# Mutations in a nanobody against a DUF5348 domain-containing protein from Bacillota

Target sequence: MDYIRDRKSNIPFSLHDSKITQLEINESNLSLKIDRIFQCTEEEEKWYQGTIEFTEVDIEFCDIMLFNAPYGYDGEKSFVGKSLSFDEFNIQYPNVHFEIITEGYCGYDTTFQGWIWQGDNKPLFAIMRIWNKGDMIYRIK

Starting nanobody, numbered sequentially rather than by an antibody scheme: QLQLVESGGGLVQAGGSMRLSCAASRNIINYAMGWHRQAPGKQRELVAKIYEEGTLYADSVKGRFTISRDNTKNTVYLQMNSLKVEDTAVYYCAAGDVETLEDYWGQGTQVTVSS

Backbone model:
């Protein structure tokens, strides 16, 4: 089943605590594979497997910003922030484990903020920014 | 601290070839290794990067330059073919720690392409 996000209504699903496990770019389409897409209800937590697709993406206005955190400061590490294109991100982090904590929507701008998990290493704080004039589509089972 | 030492720069005629080397002081497996360059009066720009599972190139060098690495020698290479005068720059080896995001830079090696 496909659900198109209505920009004028409440979001139909929550991505809080969802994990992006794959990021694919085909021309102007961005596809995010998500482990669990949560139903926004007052009842028992319900979730679905699926993908989030963004259409008519302008990749020049998209990035993933990474930060070496304030968490896990060891006294000798400098604070560092970097911006990666989606292509750079896929090559540098081929086994993506991006935990979404906060999602933001404003006009054509979508932001997902959260954590890149690196096995036993400290996680990186991350902000994914997506600029698209088309649709955001929840493709769930 | 990771130390990087470039070698192989110099003077070459347009259309010629040159190979740069970057020796690292320790294992480079966990690093995104790369080459940047800075021409006089310009900002430093990315030339090429090599990861464990892929490479990236600036559009201006695609098809002419090849980045490679030898993890057993802790060395990264930049093969530069079909050189142009606009390739004249100081070339810097760089390493980015993929886990901590810390960057390390070499001192640079001059490449001069004469017409």
């Amino acid at each position: 089943m496909d659900y198109i996000r209505d920009r004028k209504s409440n979001i139909p699903f929550s991505l809080h605590d969802s994990k992006i496990t794959q990021l694919e770019i085909n021309e102007s389409n961005l596809s995010l594979k998500i482990d669990r897409i949560f139903q926004c209800t007052e009842e028992e937590e319900k979730w679905y497997q699926g993908t989030i697709e963004f259409t008519e993406v302008d990749i020049e206005f998209c990035d993933i910003m990474l930060f070496n955190a304030p968490y896990g400061y060891d006294g000798e590490k400098s604070f560092v922030g970097k911006s990666l294109s989606f292509d750079e991100f896929n090559i540098q982090y081929p086994n993506v484990h991006f935990e979404i904590i906060t999602e933001g929507y404003c006009g054509y701008d979508t932001t997902f903020q959260g954590w890149i998990w690196q096995g036993d290493n400290k996680p990186l704080f991350a902000i994914m920014r997506i600029w698209n004039k088309g649709d955001m589509i929840y493709r769930i089972k | 601290q990771l130390q990087l030492v470039e070698s192989g720069g110099g003077l070459v005629q347009a259309g010629g070839s040159m190979r740069l080397s970057c020796a690292a002081s320790r294992n480079i497996i966990n690093y995104a290794m790369g080459w940047h360059r800075q021409a006089p009066g310009k900002q430093r720009e990315l030339v090429a990067k090599i990861y464990e599972e892929g490479t990236l190139y600036a559009d201006s060098v695609k098809g002419r330059f090849t980045i490679s690495r030898d993890n057993t020698k802790n060395t990264v290479y930049l093969q530069m073919n079909s050189l142009k005068v606009e390739d004249t720059a100081v070339y810097y080896c760089a390493a980015g720690d993929v886990e901590t995001l810390e960057d390390y830079w070499g001192q640079g090696t001059q490449v001069t392409v004469s017409s």

All structures and outcomes described here are computed rather than measured, and real binding may differ.

## L56→H and D103→K

This mutant is predicted to bind far worse than the starting design, which remains the incumbent. In the binder, L56 of CDR2 lies against the target's helical E88 and I91, while D103 of CDR3 forms a salt bridge with target K82. The mutant cannot be placed reliably. Charge repulsion at 103 and poorer nonpolar packing at 56 are both plausible causes.

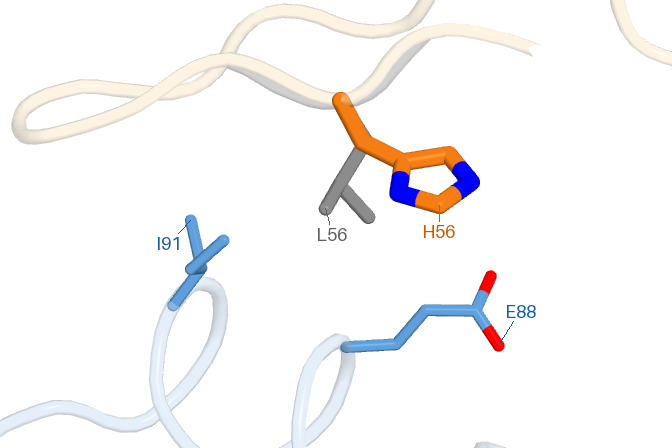
L56→H overlaid on the incumbent's pose, with the old side chain gray, the new one orange, and target E88 and I91 blue. Throughout, dashed lines are the polar contacts of just the one model drawn; the discussion ignores those that don't recur across predictions.

## E99→P

Proline at this CDR3 position is expected to reduce affinity sharply. Binder E99 makes a backbone hydrogen bond with target Q118 and also hydrogen-bonds to N121, both in loops. Proline lacks an amide hydrogen and restricts the backbone, which may explain why no dependable binding mode emerges.

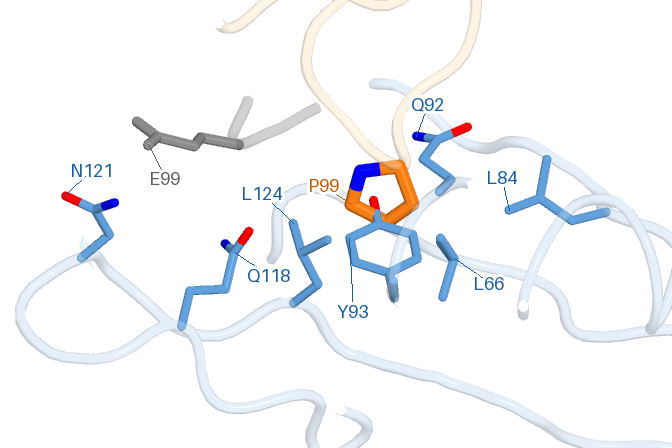
E99→P overlaid on the incumbent's pose, near target Y93, Q118 and N121.

## Y51→R and G54→I

Predicted binding is improved, and this CDR2 double mutant becomes the incumbent. Binder Y51 rests against target I91 and Q92; arginine keeps the I91 contact and hydrogen-bonds to the Q92 backbone. Binder G54 only grazes I91, whereas isoleucine packs against both I91 and P94.

Elsewhere, binder A32 gains contact with target Q92, K49 hydrogen-bonds to that same glutamine, and L56 reaches target D87, although V98 loses its contact with Q92. Fuller coverage of the target helix may underlie the gain, which cannot be assigned to either mutation alone.

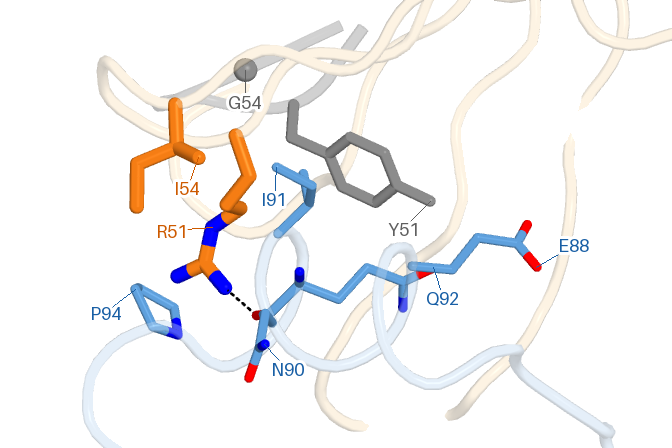
Y51→R and G54→I beside target E88, I91, Q92 and P94.

## G96→K

The mutation is predicted to destabilize the complex severely. Binder G96, in CDR3, makes only glancing contact with target K82, and the mutant has no credible pose. Lysine may crowd this site, repel K82, or disfavor a backbone shape that glycine permits.

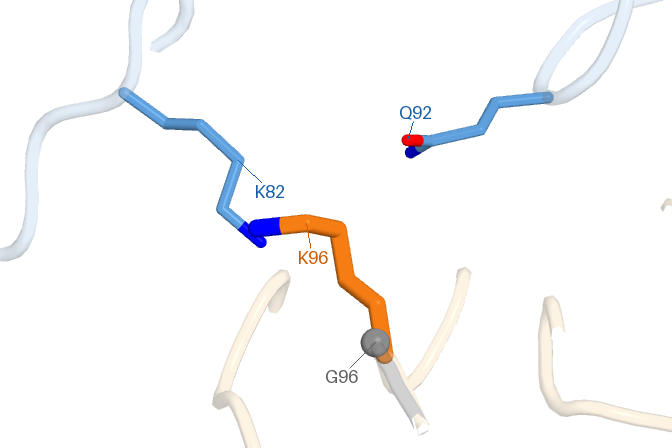
G96→K overlaid on the incumbent's pose, near target K82 and Q92.

## V98→I and E102→P

This CDR3 mutant is a much poorer predicted binder. In the incumbent, V98 packs against target Y93 and makes backbone hydrogen bonds with Y93 and Q118, while E102 touches target K77. The mutant's placement is uncertain, but extra bulk at 98 or a constrained backbone at 102 could disturb this arrangement.

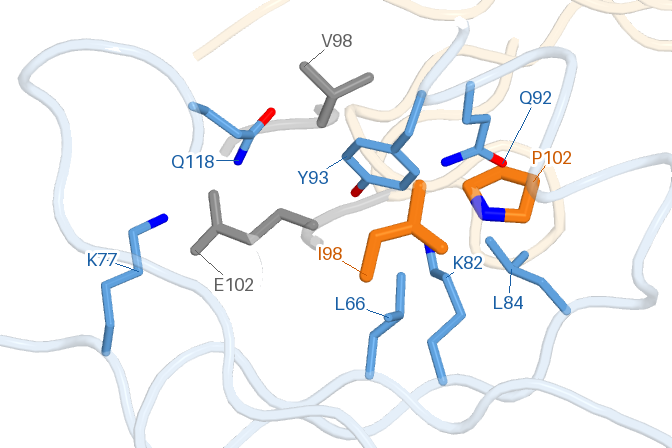
V98→I and E102→P overlaid on the incumbent's pose, near target K77, Y93 and Q118.

## R51→F and E99→T

Together these mutations are expected to enhance affinity, and both are carried forward. Binder F51 replaces arginine's hydrogen bond to the target Q92 backbone with packing against that residue, and still contacts I91. Binder T99 stays against target N121 without glutamate's hydrogen bond to it, and makes a backbone hydrogen bond with Q118.

Binder V98 regains its contact with target Q92, while I54 loses target P94. An aromatic face may suit the helix, and a shorter side chain may suit the loop, but their contributions are not separated.

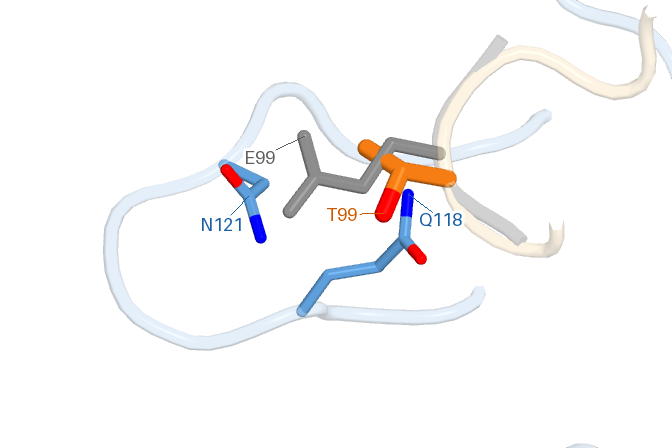
E99→T beside target Q118 and N121.

## I54→N

The asparagine mutant is predicted to bind better and takes over as the incumbent. Binder residue 54 lies against target I91 both before and after, so the contacts do not explain the improvement. A polar amide might be more favorable if the position is partly exposed to water.

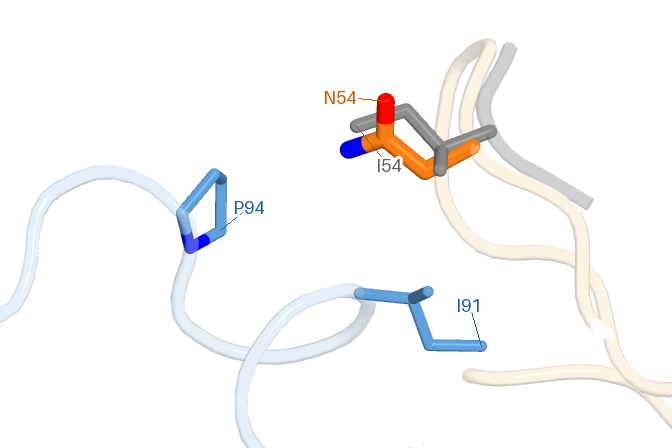
I54→N beside target I91 and P94.

## E52→D and T100→A

Predicted binding is greatly reduced. Binder E52 in CDR2 only brushes target P94, as T100 in CDR3 does target N68, yet shortening both leaves no trustworthy pose. Such marginal contacts do not account for the loss, which may instead involve loop conformation.

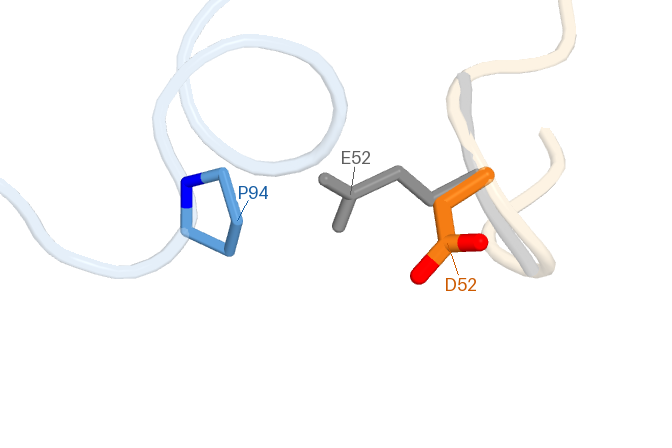
E52→D overlaid on the incumbent's pose, near target P94.

## E52→I and L101→Y

This pair is expected to reduce affinity drastically. Binder L101 nestles among target L66, F67, N68, V80, K82 and L124, and makes a backbone hydrogen bond with K82. The mutant cannot be positioned with confidence. Tyrosine may be too large or polar for this mostly hydrophobic site, though the change at peripheral binder E52 could also contribute.

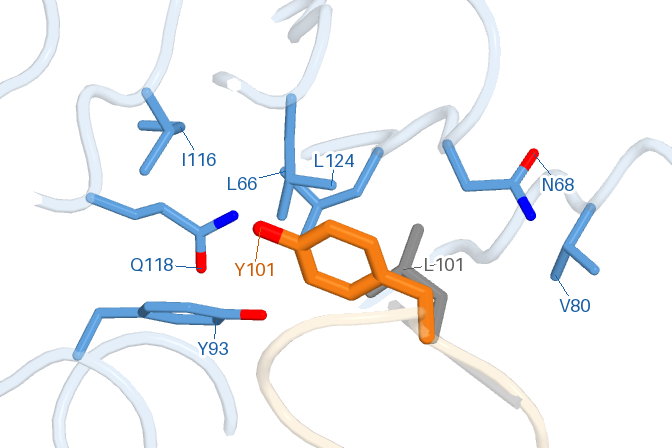
L101→Y overlaid on the incumbent's pose, among target L66, N68, V80 and L124.

## A32→L and T100→S

The mutant is predicted to bind much worse than the incumbent. Binder residue 32, in CDR1, still contacts target Q92, while S100 lies against target K77 where T100 had skimmed N68. Binder F51 and T99 gain packing with target P94 and Q118, respectively.

Along the target helix, however, E88 loses its contact with binder framework residue L46, D87 loses L56, and Q92 loses its hydrogen bond with K49. The larger leucine may shift the binder on this helix, although it is not tested alone.

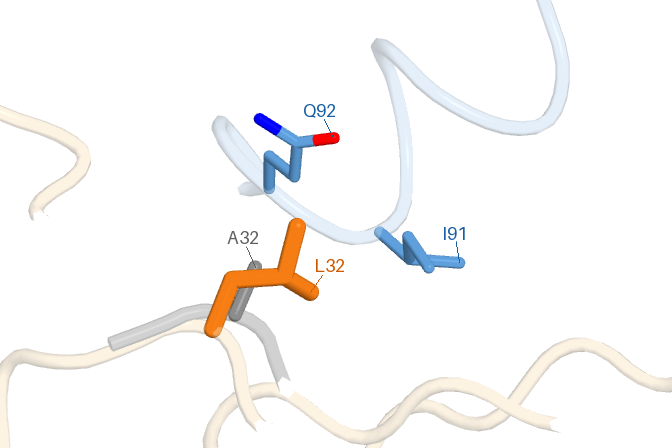
A32→L beside target I91 and Q92.

## L101→M and D103→W

These CDR3 mutations are predicted to destabilize the complex strongly. No reliable arrangement is found for the mutant. Tryptophan cannot reproduce the salt bridge from binder D103 to target K82, and flexible methionine may fill the site around target L66 and V80 less well than branched leucine.

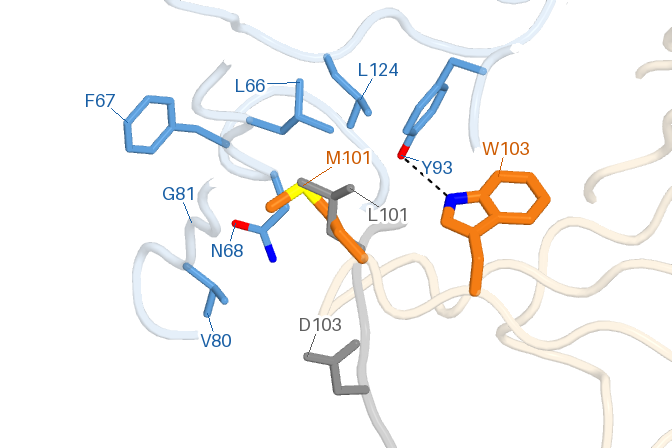
L101→M and D103→W with target L66, F67, N68, V80 and L124.

## F51→Y and E102→G

A far poorer predicted binder results. Binder F51 lies against target I91 and Q92, whereas E102 has no persistent target contact in this incumbent; the mutant's own contacts are uncertain. Since tyrosine occupies position 51 in the starting complex, added CDR3 flexibility from glycine is a plausible but unproven cause.

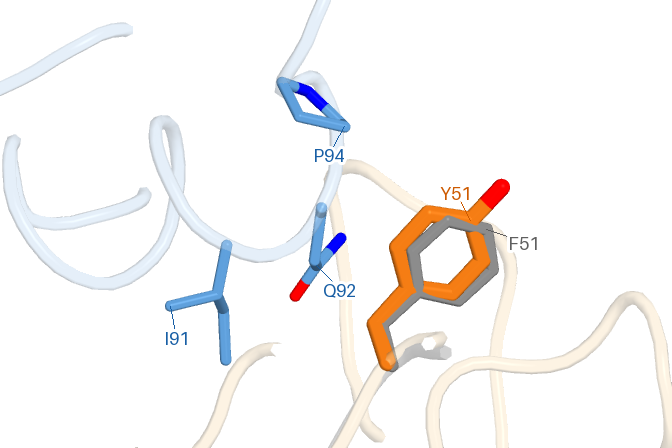
F51→Y overlaid on the incumbent's pose, near target I91, Q92, Y93 and P94.

## V98→I and T100→I

Predicted binding is reduced, though less severely. Binder I98 retains valine's packing and backbone hydrogen bond with target Y93 but loses the contact with Q92. Residue 100 remains at the fringe of target N68. The added hydrophobic bulk thus gains no contacts, and a poorer fit at 98 may contribute to the loss.

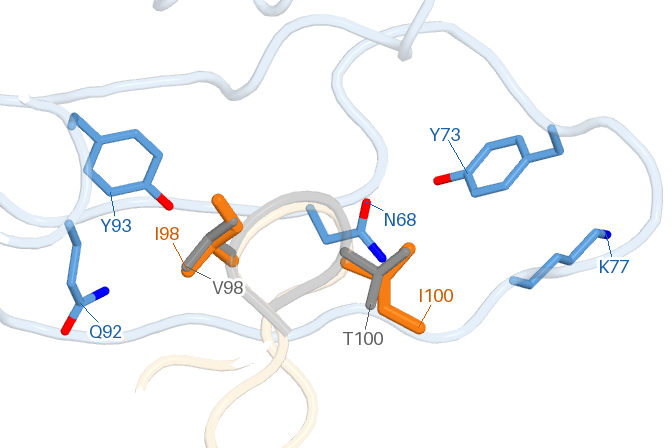
V98→I and T100→I with target N68, Q92 and Y93.

## E102→P

On its own, this mutation is expected to reduce affinity greatly. Binder E102 has no stable target partner to lose, yet the mutant lacks a convincing pose. Proline probably distorts the backbone between binder L101 and D103, which both engage target K82. It may also explain the earlier result when paired with V98→I.

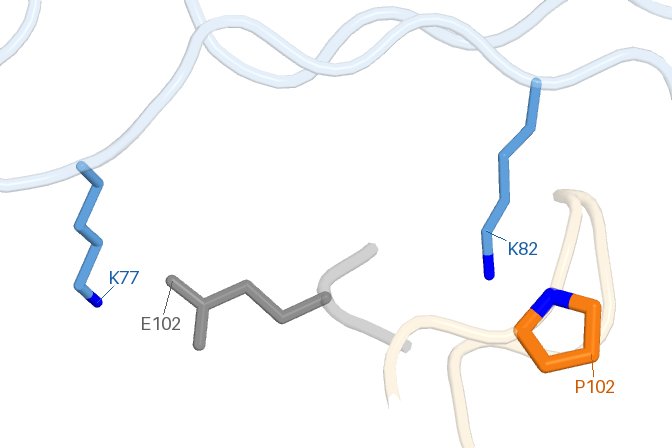
E102→P overlaid on the incumbent's pose, near target K77 and K82.

## I50→L and L56→T

This CDR2 mutant is predicted to bind far worse. Binder I50 scarcely reaches target I91, but L56 spans D87, E88 and I91. The mutant's orientation is unresolved. Threonine, like histidine earlier, may be a poor substitute for leucine's nonpolar surface, although neither replacement is tested alone.

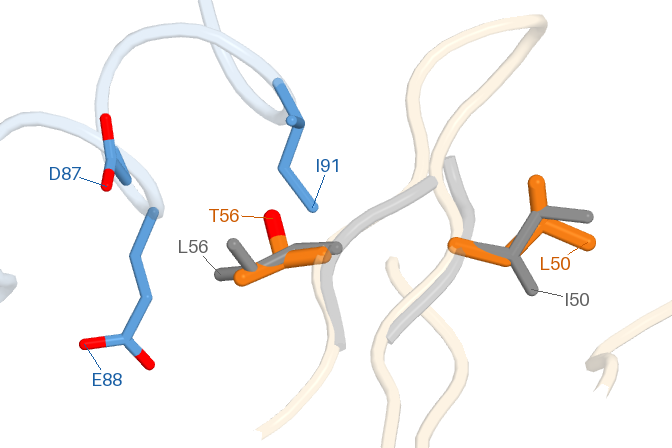
I50→L and L56→T overlaid on the incumbent's pose, near target D87, E88 and I91.

## F51→Y and E102→P

Predicted binding is again sharply reduced, and the incumbent stands. With no well-defined pose, it is unclear whether binder Y51 keeps phenylalanine's contacts with target I91 and Q92. E102→P alone produces a large loss, so this mutant shows only that tyrosine does not rescue it.

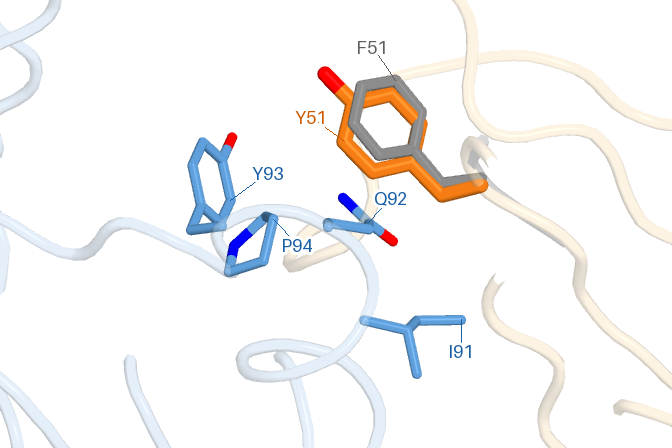
F51→Y overlaid on the incumbent's pose, beside target I91, Q92, Y93 and P94.

## Y51→F, G54→N and E99→T in combination

The best design is the incumbent established by I54→N, which differs from the start by these three mutations. It is predicted to bind far better than the starting nanobody, with moderate confidence in the modelled interface.

Final sequence: QLQLVESGGGLVQAGGSMRLSCAASRNIINYAMGWHRQAPGKQRELVAKIFEENTLYADSVKGRFTISRDNTKNTVYLQMNSLKVEDTAVYYCAAGDVTTLEDYWGQGTQVTVSS

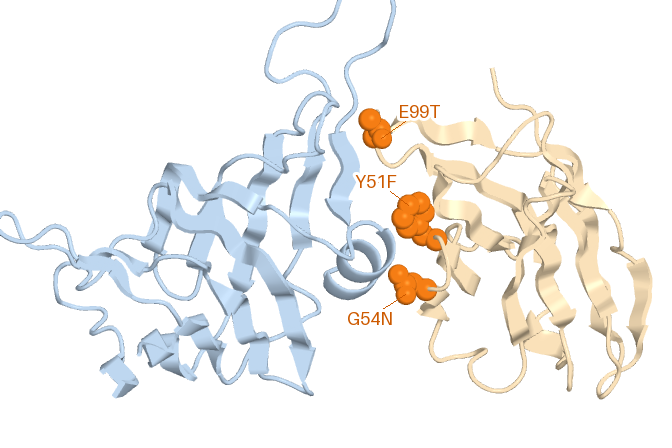
The final complex, with the target pale blue, the binder pale orange, and the side chains that differ from the start as orange spheres.

Against the target helix bearing D87, E88, I91 and Q92, the predictions favor nonpolar packing from binder F51, L56 and L46, a small A32, and a positive K49 that pairs with target E88 and hydrogen-bonds to Q92. At binder position 54, asparagine is preferred to isoleucine, the only gain traced to a single mutation.

In CDR3, they favor compact V98 and T99, with backbone hydrogen bonds to target Y93 and Q118, leucine at 101 in the site around target L66, V80 and L124, and an acidic residue at 103 facing target K82.

They disfavor proline at binder positions 99 and 102 and lysine at 96. Paired mutations also argue, less directly, against enlarging 32 or 98, making 56 polar, or replacing L101 or D103. Even positions with little target contact can be sensitive, probably because they shape the loops that carry the interface.